# Binding the loops and strands of RelE

An asparagine sits in a short loop between two strands of RelE, a bacterial addiction module toxin, offering hydrogen bonds through both side chain and backbone. The strands carry hydrophobic residues, with charged ones nearby. Our partner for this surface is a helical minibinder of 67 residues.

Target sequence: MRIVGRDKLDEFCRAHADSRNWISNWIADTKSASWWSPQDIKAQYATASFLAENRVIFNVKGNRYRMEVLVAYNTGVVIIRWIGTHAEYTKRLS

Starting binder: QSLFSLDLDLFAGFNFSEEEKAFLKKAYAEDFAIFKRAQEEEGETYTEEDFRNDLPEFLKDFKKRQQ

In silico complex, binder last:
């Protein structure tokens, strides 16, 4: 997959050093992955949530953080939309 | 801004059937709509020019995935 908006992840890692290894691994794994459907993502990230309009939510560092992306399965593009704490994500939902 | 830009000689150098071309035009239009919505809502910048520049690699990946 091709990742767009990595600046958001780099900035988040600067503020949350404990997320750095997970995010670095996610970037490497995603760049090497070929996701054709949500099932391909679910097979690799069992706790991922799938929302309307091609939105996918990843659990970062277990239950600590959430990352929302948009996935374009036909072109293999992943757009980083948002990343933050679990509490911030819960507030976004309300 | 339109799928019209996907009808250029961008398929040149690839041995795609007319059925494959029709599928790719439709599939990539769907993805392009996602990119435009993201740009409008959040100011994300995956532009039509970025898409055109990436298109040769997407087509190579499609050929590889057909195996």
């Amino acid at each position: 997959m091709r990742i767009v908006g990595r600046d958001k992840l780099d900035e988040f890692c600067r503020a949350h050093a404990d997320s750095r290894n997970w995010i670095s691994n996610w970037i490497a794994d995603t760049k090497s992955a070929s996701w054709w459907s949500p099932q391909d993502i679910k097979a690799q990230y069992a706790t991922a949530s799938f929302l309307a309009e091609n939105r996918v939510i990843f659990n970062v560092k277990g239950n600590r953080y959430r990352m929302e992306v948009l996935v374009a399965y036909n072109t293999g593009v992943v757009i980083i939309r948002w990343i933050g704490t679990h509490a911030e994500y819960t507030k976004r939902l309300s | 801004q339109s799928l019209f830009s996907l009808d250029l000689d961008l398929f040149a150098g690839f041995n795609f059937s007319e059925e494959e071309k029709a599928f790719l035009k439709k599939a990539y239009a769907e993805d392009f709509a996602i990119f435009k919505r993201a740009q409008e809502e959040e100011g994300e910048t995956y532009t039509e020019e970025d898409f055109r520049n990436d298109l040769p690699e997407f087509l190579k990946d499609f050929k590889k995935r057909q195996q």

All structures and binding effects here are computed, and none is measured. Each step makes substitutions in the template, meaning the best binder so far.

## The strand surface and its borders

Step 1 is D9N/F35Y/N53D. Binder F35, in helix 1, rests on target A72, V77 and I79, while the other two have no lasting contact. Once these substitutions are introduced, the predicted interaction weakens. The variant cannot be placed reliably on the target. Burying a tyrosine hydroxyl may be costly, but the three effects cannot be separated.

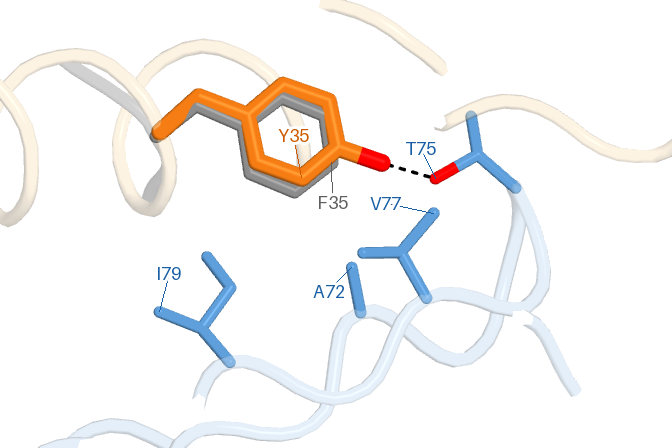
F35Y beside target A72, V77 and I79, with the old side chain gray, the new one orange and target residues blue. These views use one predicted model apiece and draw its polar contacts as dashes; the text follows the consensus of the predictions, so the two can differ.

Step 2 is Y28I/L59F. Binder Y28 leans on target T75, and L59, in helix 2, has no regular contact. The predicted consequence is that binding holds, and the template stays. I28 only grazes T75, F59 finds no partner, and binder F35 and F58 shed some hydrophobic contacts. The tyrosine appears dispensable.

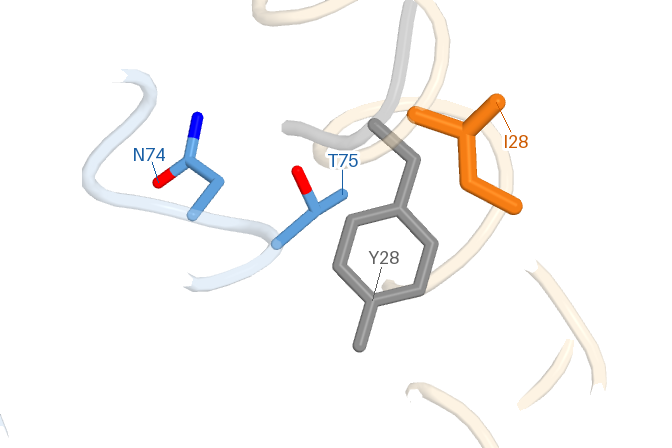
Y28I near target N74 and T75.

Step 3 is A27N/F35P/F51D. Binder A27 touches target N74 and shares a backbone hydrogen bond with it, F35 covers the strands, and F51 brushes target T75. Once these are made, the modelled interaction is undermined. No dependable pose emerges. Proline could disrupt helix 1, and aspartate at 51 could spoil the binder's own packing.

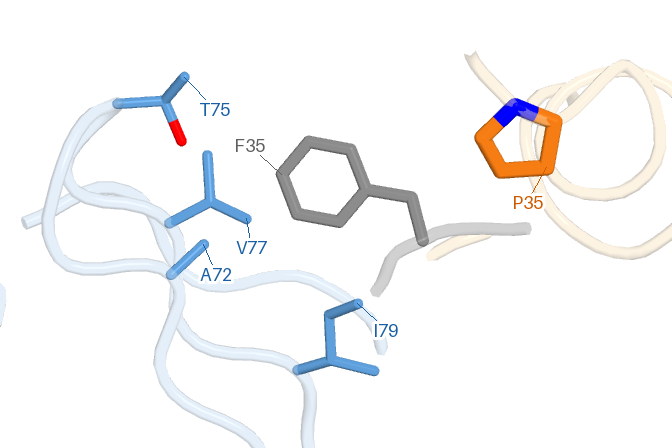
F35P overlaid on the template's pose, with target A72, V77 and I79.

Step 4 is Y28I/E44L. Binder Y28 contacts target T75, while E44, in the loop between helices, touches target I79 and forms a salt bridge with K8. The predicted verdict is neutral, and the template is unchanged. I28 again grazes T75, and L44 keeps I79 but gives up the bridge, which therefore seems to contribute little.

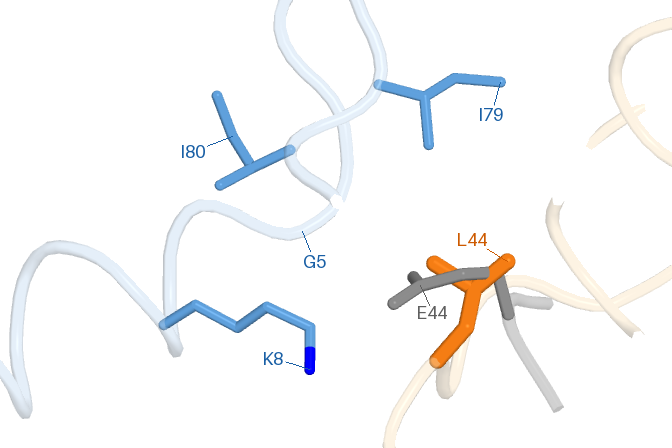
E44L near target K8 and I79.

## The charged and tryptophan flanks

Step 5 is E41D/F51Y/R65W. Binder E41 pairs with target R81 but lies near the like-charged E53, F51 skims target T75, and R65 lies against target W36. The variant's predicted binding underperforms the template's. Its placement is uncertain. Aspartate may be too short to reach R81, or tryptophan too bulky beside W36.

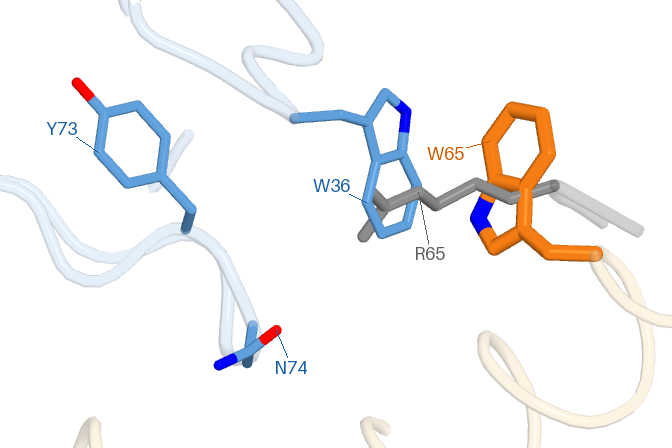
R65W beside target W36, Y73 and N74.

Step 6 is A38G/E42Q/F58M. Binder A38 lightly touches target L70 and I79, E42 lies along target R81 in a salt bridge, and F58 covers target T75 and V77. With these introduced, the computed interaction weakens. There is no trustworthy complex to inspect. Glycine tends to loosen helices, glutamine removes a charge and methionine replaces a rigid ring, so any could contribute.

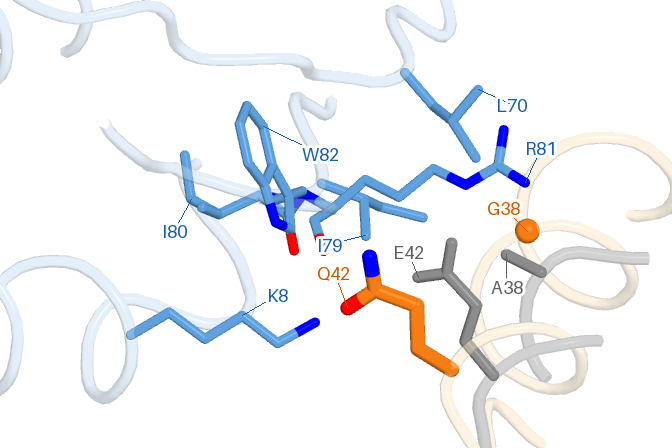
E42Q and A38G overlaid on the template's pose, with target K8, L70, I79 and R81.

## The asparagine loop

Step 7 is A27V/D31Y. Binder A27 meets target N74. D31 nestles against target A72, N74 and T75, hydrogen bonding to both backbone and side chain of N74 and T75. Binding is predicted to worsen. The model settles on no clear pose. A compact carboxylate can accept several hydrogen bonds from a loop, an arrangement tyrosine probably cannot copy.

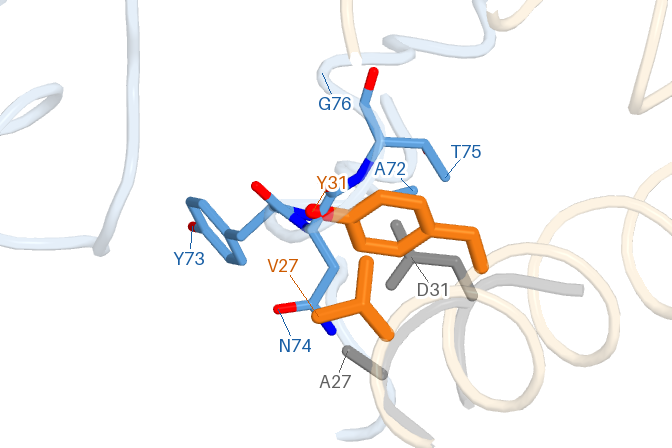
D31Y and A27V overlaid on the template's pose, with target A72, N74 and T75.

Step 8 is D31Y/E41Q, replacing the binder's partners for the N74 loop and for target R81. Once the pair is made, the predicted interaction is undermined. The pose is again unresolved. Suspicion of D31Y grows, although neutralizing E41 may carry its own cost.

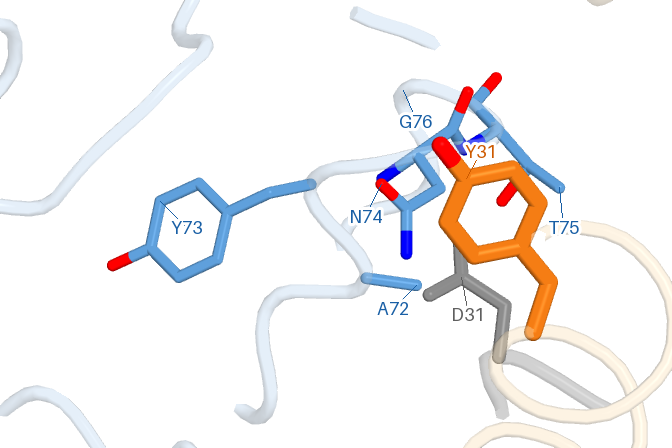
D31Y overlaid on the template's pose, with target A72, N74 and T75.

Step 9 is A27S/E30Y/D31Y. All three binder positions face target N74, with A27 and D31 hydrogen bonded and E30 just within reach. The computed verdict is a loss. No reliable placement is found. D31Y has now fared poorly with three different sets of companions, making it the likeliest cause, though it is never tested alone.

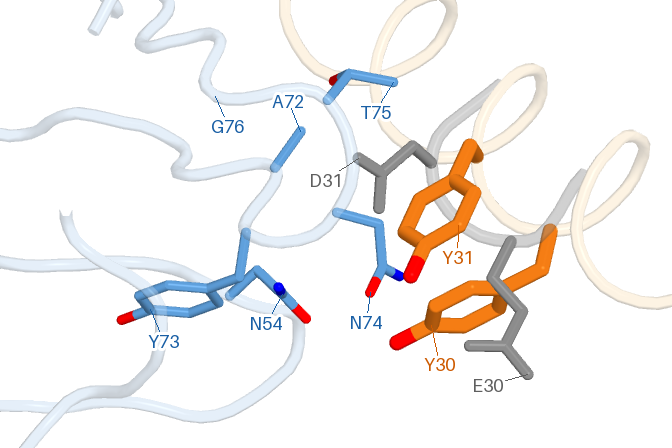
D31Y and E30Y overlaid on the template's pose, with target N54, N74 and T75.

## The hydrophobic center

Step 10 is F35W/E41R/Y46H. Binder F35 sits on target A72, V77 and I79, E41 pairs with target R81, and the loop residue Y46 touches target V4. This variant is predicted to underperform the template. Its position on the target is unclear. Tryptophan may overfill the space, and arginine at 41 would face another positive charge.

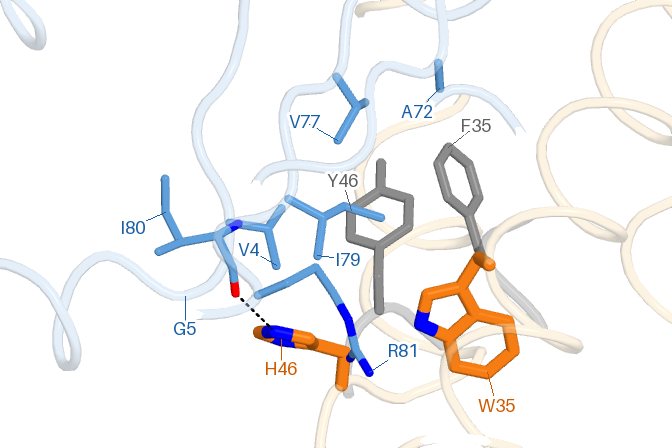
F35W and Y46H near target V4, A72, V77 and I79.

Step 11 is Y28I/F58P. Binder Y28 and F58 both contact target T75, and F58 also reaches V77. Once these are introduced, the modelled interaction weakens. No firm pose results. Since Y28I was tolerated twice, F58P is the probable cause, removing a ring and putting proline inside helix 2.

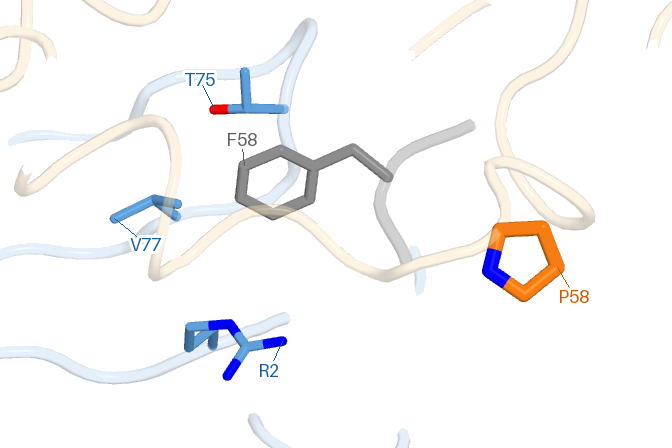
F58P overlaid on the template's pose, with target R2, T75 and V77.

Step 12 is I34V/R65H. Binder I34 rests on target N54 and L70, and R65 on target W36. Predicted binding improves, and this variant becomes the template. V34 keeps the same neighbors, while H65 adds a hydrogen bond to W36. Binder F35 now reaches target T75, Y46 reaches V77, and E41 is no longer close to target E53. The new bond or a better seating of helix 1 could explain the gain.

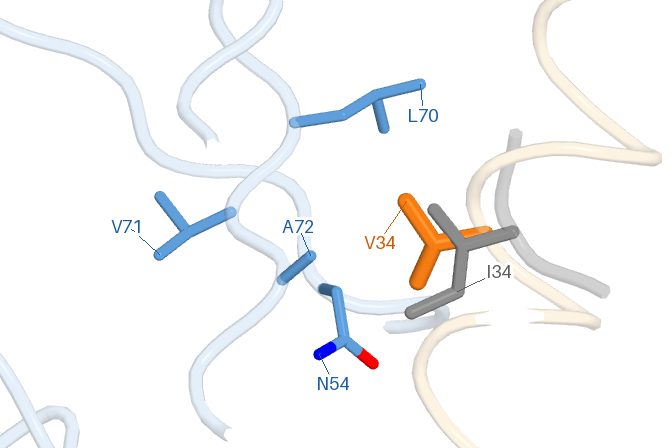
I34V beside target N54, L70 and A72.

Step 13 is F23R/F35H. Binder F23 has no persistent target contact, whereas F35 spans target A72, T75, V77 and I79. Once these are made, the predicted interaction is greatly strengthened, and both are carried forward.

The pose shifts. R23 stays off the target, and H35 retains only I79. Binder E30 gains a hydrogen bond to target N74, V34 reaches A72 and R37 reaches L70, while contacts lapse from binder D31, Y46 and D54 to target T75, V77 and R2, respectively. A smaller ring may let the helix settle differently, consistent with the losses involving tyrosine and tryptophan here, but R23 could also act indirectly.

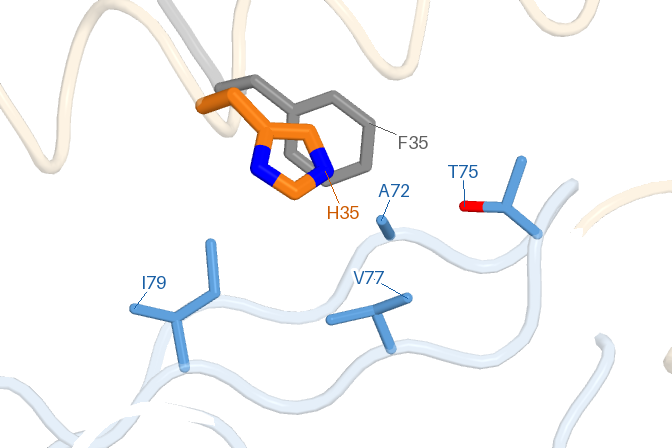
F35H beside target A72, T75, V77 and I79.

## The basic patch

Step 14 is E30V/E41L. Binder E30 hydrogen bonds to target N74, and E41 now bridges target R55 and R81, despite the like-charged E68 nearby. The predicted verdict is a large loss. The variant has no convincing pose. Hydrophobic side chains cannot supply these polar interactions, and leaving the arginines unpaired is plausibly expensive.

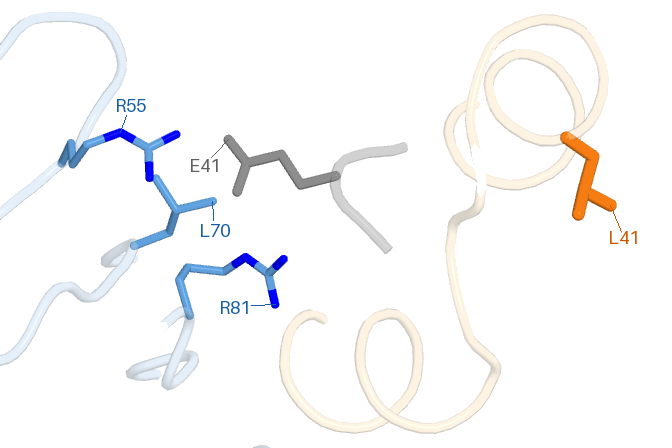
E41L overlaid on the template's pose, with target R55, L70 and R81.

Step 15 is E42Q/F62Y. Binder E42 forms salt bridges with target K8 and R81, and F62 skims target N74 and T75. The variant's computed binding falls short of the template's. Q42 keeps only a faint touch on its partners, Y62 sits much as before, and binder E57 loses a contact with target R2. Glutamine nearly matches glutamate in shape, so the missing charge is the likely explanation, as it may have been in step 6.

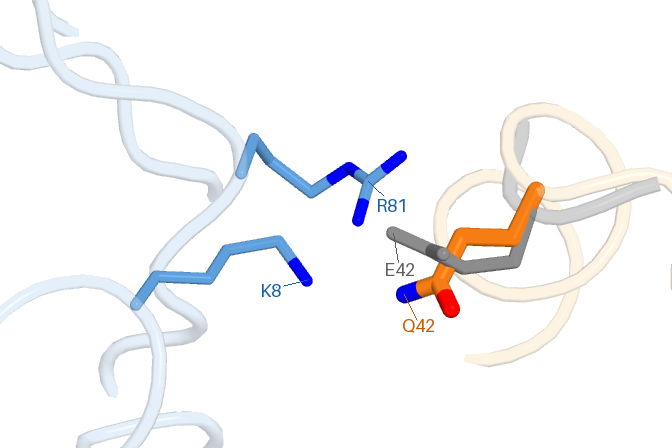
E42Q beside target K8 and R81.

## Around the loops

Step 16 is Y28F/K64R/H65R. Binder Y28 and K64 make no sustained contact in this template. H65 touches target S34, W36, N74, T75 and G76 and hydrogen bonds to the Y73 backbone. With these introduced, the predicted interaction strengthens, and the variant becomes the template.

F28 lies against target N74 and T75, while R64 stays clear. R65 touches target S34, W36 and G76 and bonds to the backbone of W35, Y73 and N74. Binder A27 regains its bond to target N74 as E30 loses its own, D31 recovers T75, H35 trades I79 for A72, and R37 leaves L70.

Arginine's long reach and multiple donors suit backbone carbonyls. Step 12 improved while removing this same arginine, so its value may depend on the shifted pose, and F28 may share the credit.

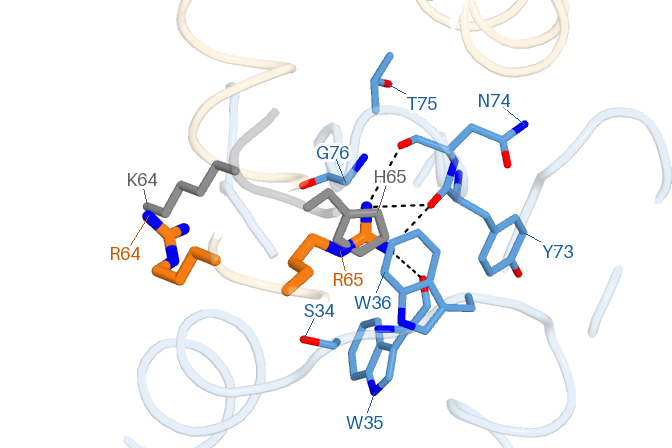
H65R and K64R, with target S34, W35, W36, Y73 and N74.

Step 17 is E30A/R37I. Binder E30 now only brushes target N74, while R37 lies along target E53, forming a salt bridge and a hydrogen bond to its backbone. Once these are made, the modelled interaction is severely undermined. A30 loses contact, I37 merely grazes target L70, and binder E42 parts from target R81. Losing R37's polar contacts probably matters most, given how little E30 touched.

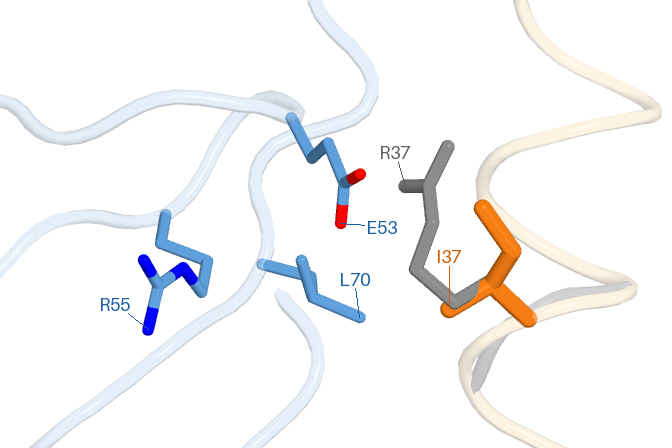
R37I near target E53, R55 and L70.

Step 18 is D31V/A38Y. Binder D31 still hydrogen bonds to target N74 and T75, and A38 sits against target I79. The predicted verdict is a heavy loss. No credible pose remains. Valine cannot accept the loop's hydrogen bonds, and tyrosine may not fit where a methyl group did.

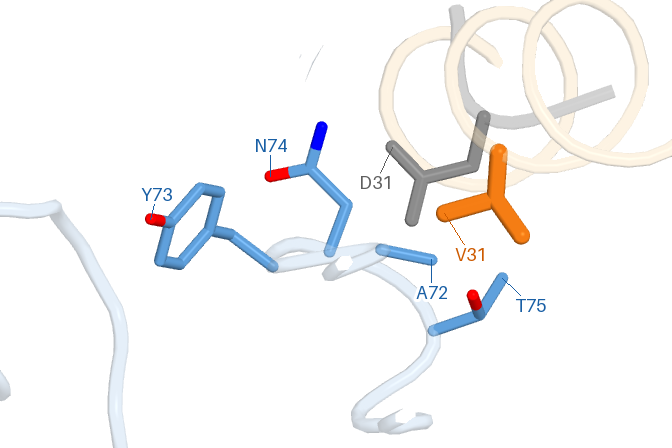
D31V overlaid on the template's pose, with target A72, N74 and T75.

## What this surface asks of a binder

The best design is the template from step 16, predicted to bind far better than the start and with a confidently modelled interface. Its net substitutions are F23R/Y28F/I34V/F35H/K64R, since position 65 has returned to arginine.

Final binder: QSLFSLDLDLFAGFNFSEEEKARLKKAFAEDFAVHKRAQEEEGETYTEEDFRNDLPEFLKDFKRRQQ

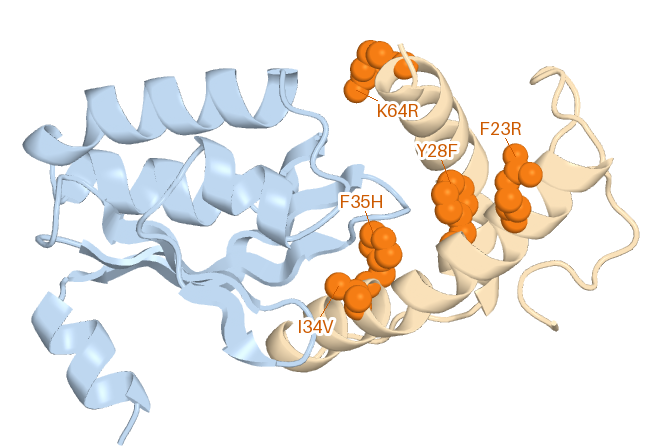
The final complex, with the target pale blue, the binder pale orange and side chains that differ from the start as orange spheres.

Most substitutions were tested in groups, so individual preferences are inferences. At the target's N74 and T75, the predictions favor an aspartate at binder position 31 to accept hydrogen bonds, with A27 and F28 alongside. Over the strands they favor modest side chains, V34, H35 and A38, with the ring of F58 covering target T75 and V77.

Around this center they favor complementary charges: binder R37 for target E53, E41 and E42 for the patch of K8, R55 and R81, and E57 and D61, neither varied here, for R2. Beside target W36 they favor F62 and a hydrogen bond donor at 65, arginine in the final pose.

The predictions weigh against replacing D31, enlarging positions 35 or 38, putting proline in either contact helix, and removing the charges at 37, 41 and 42.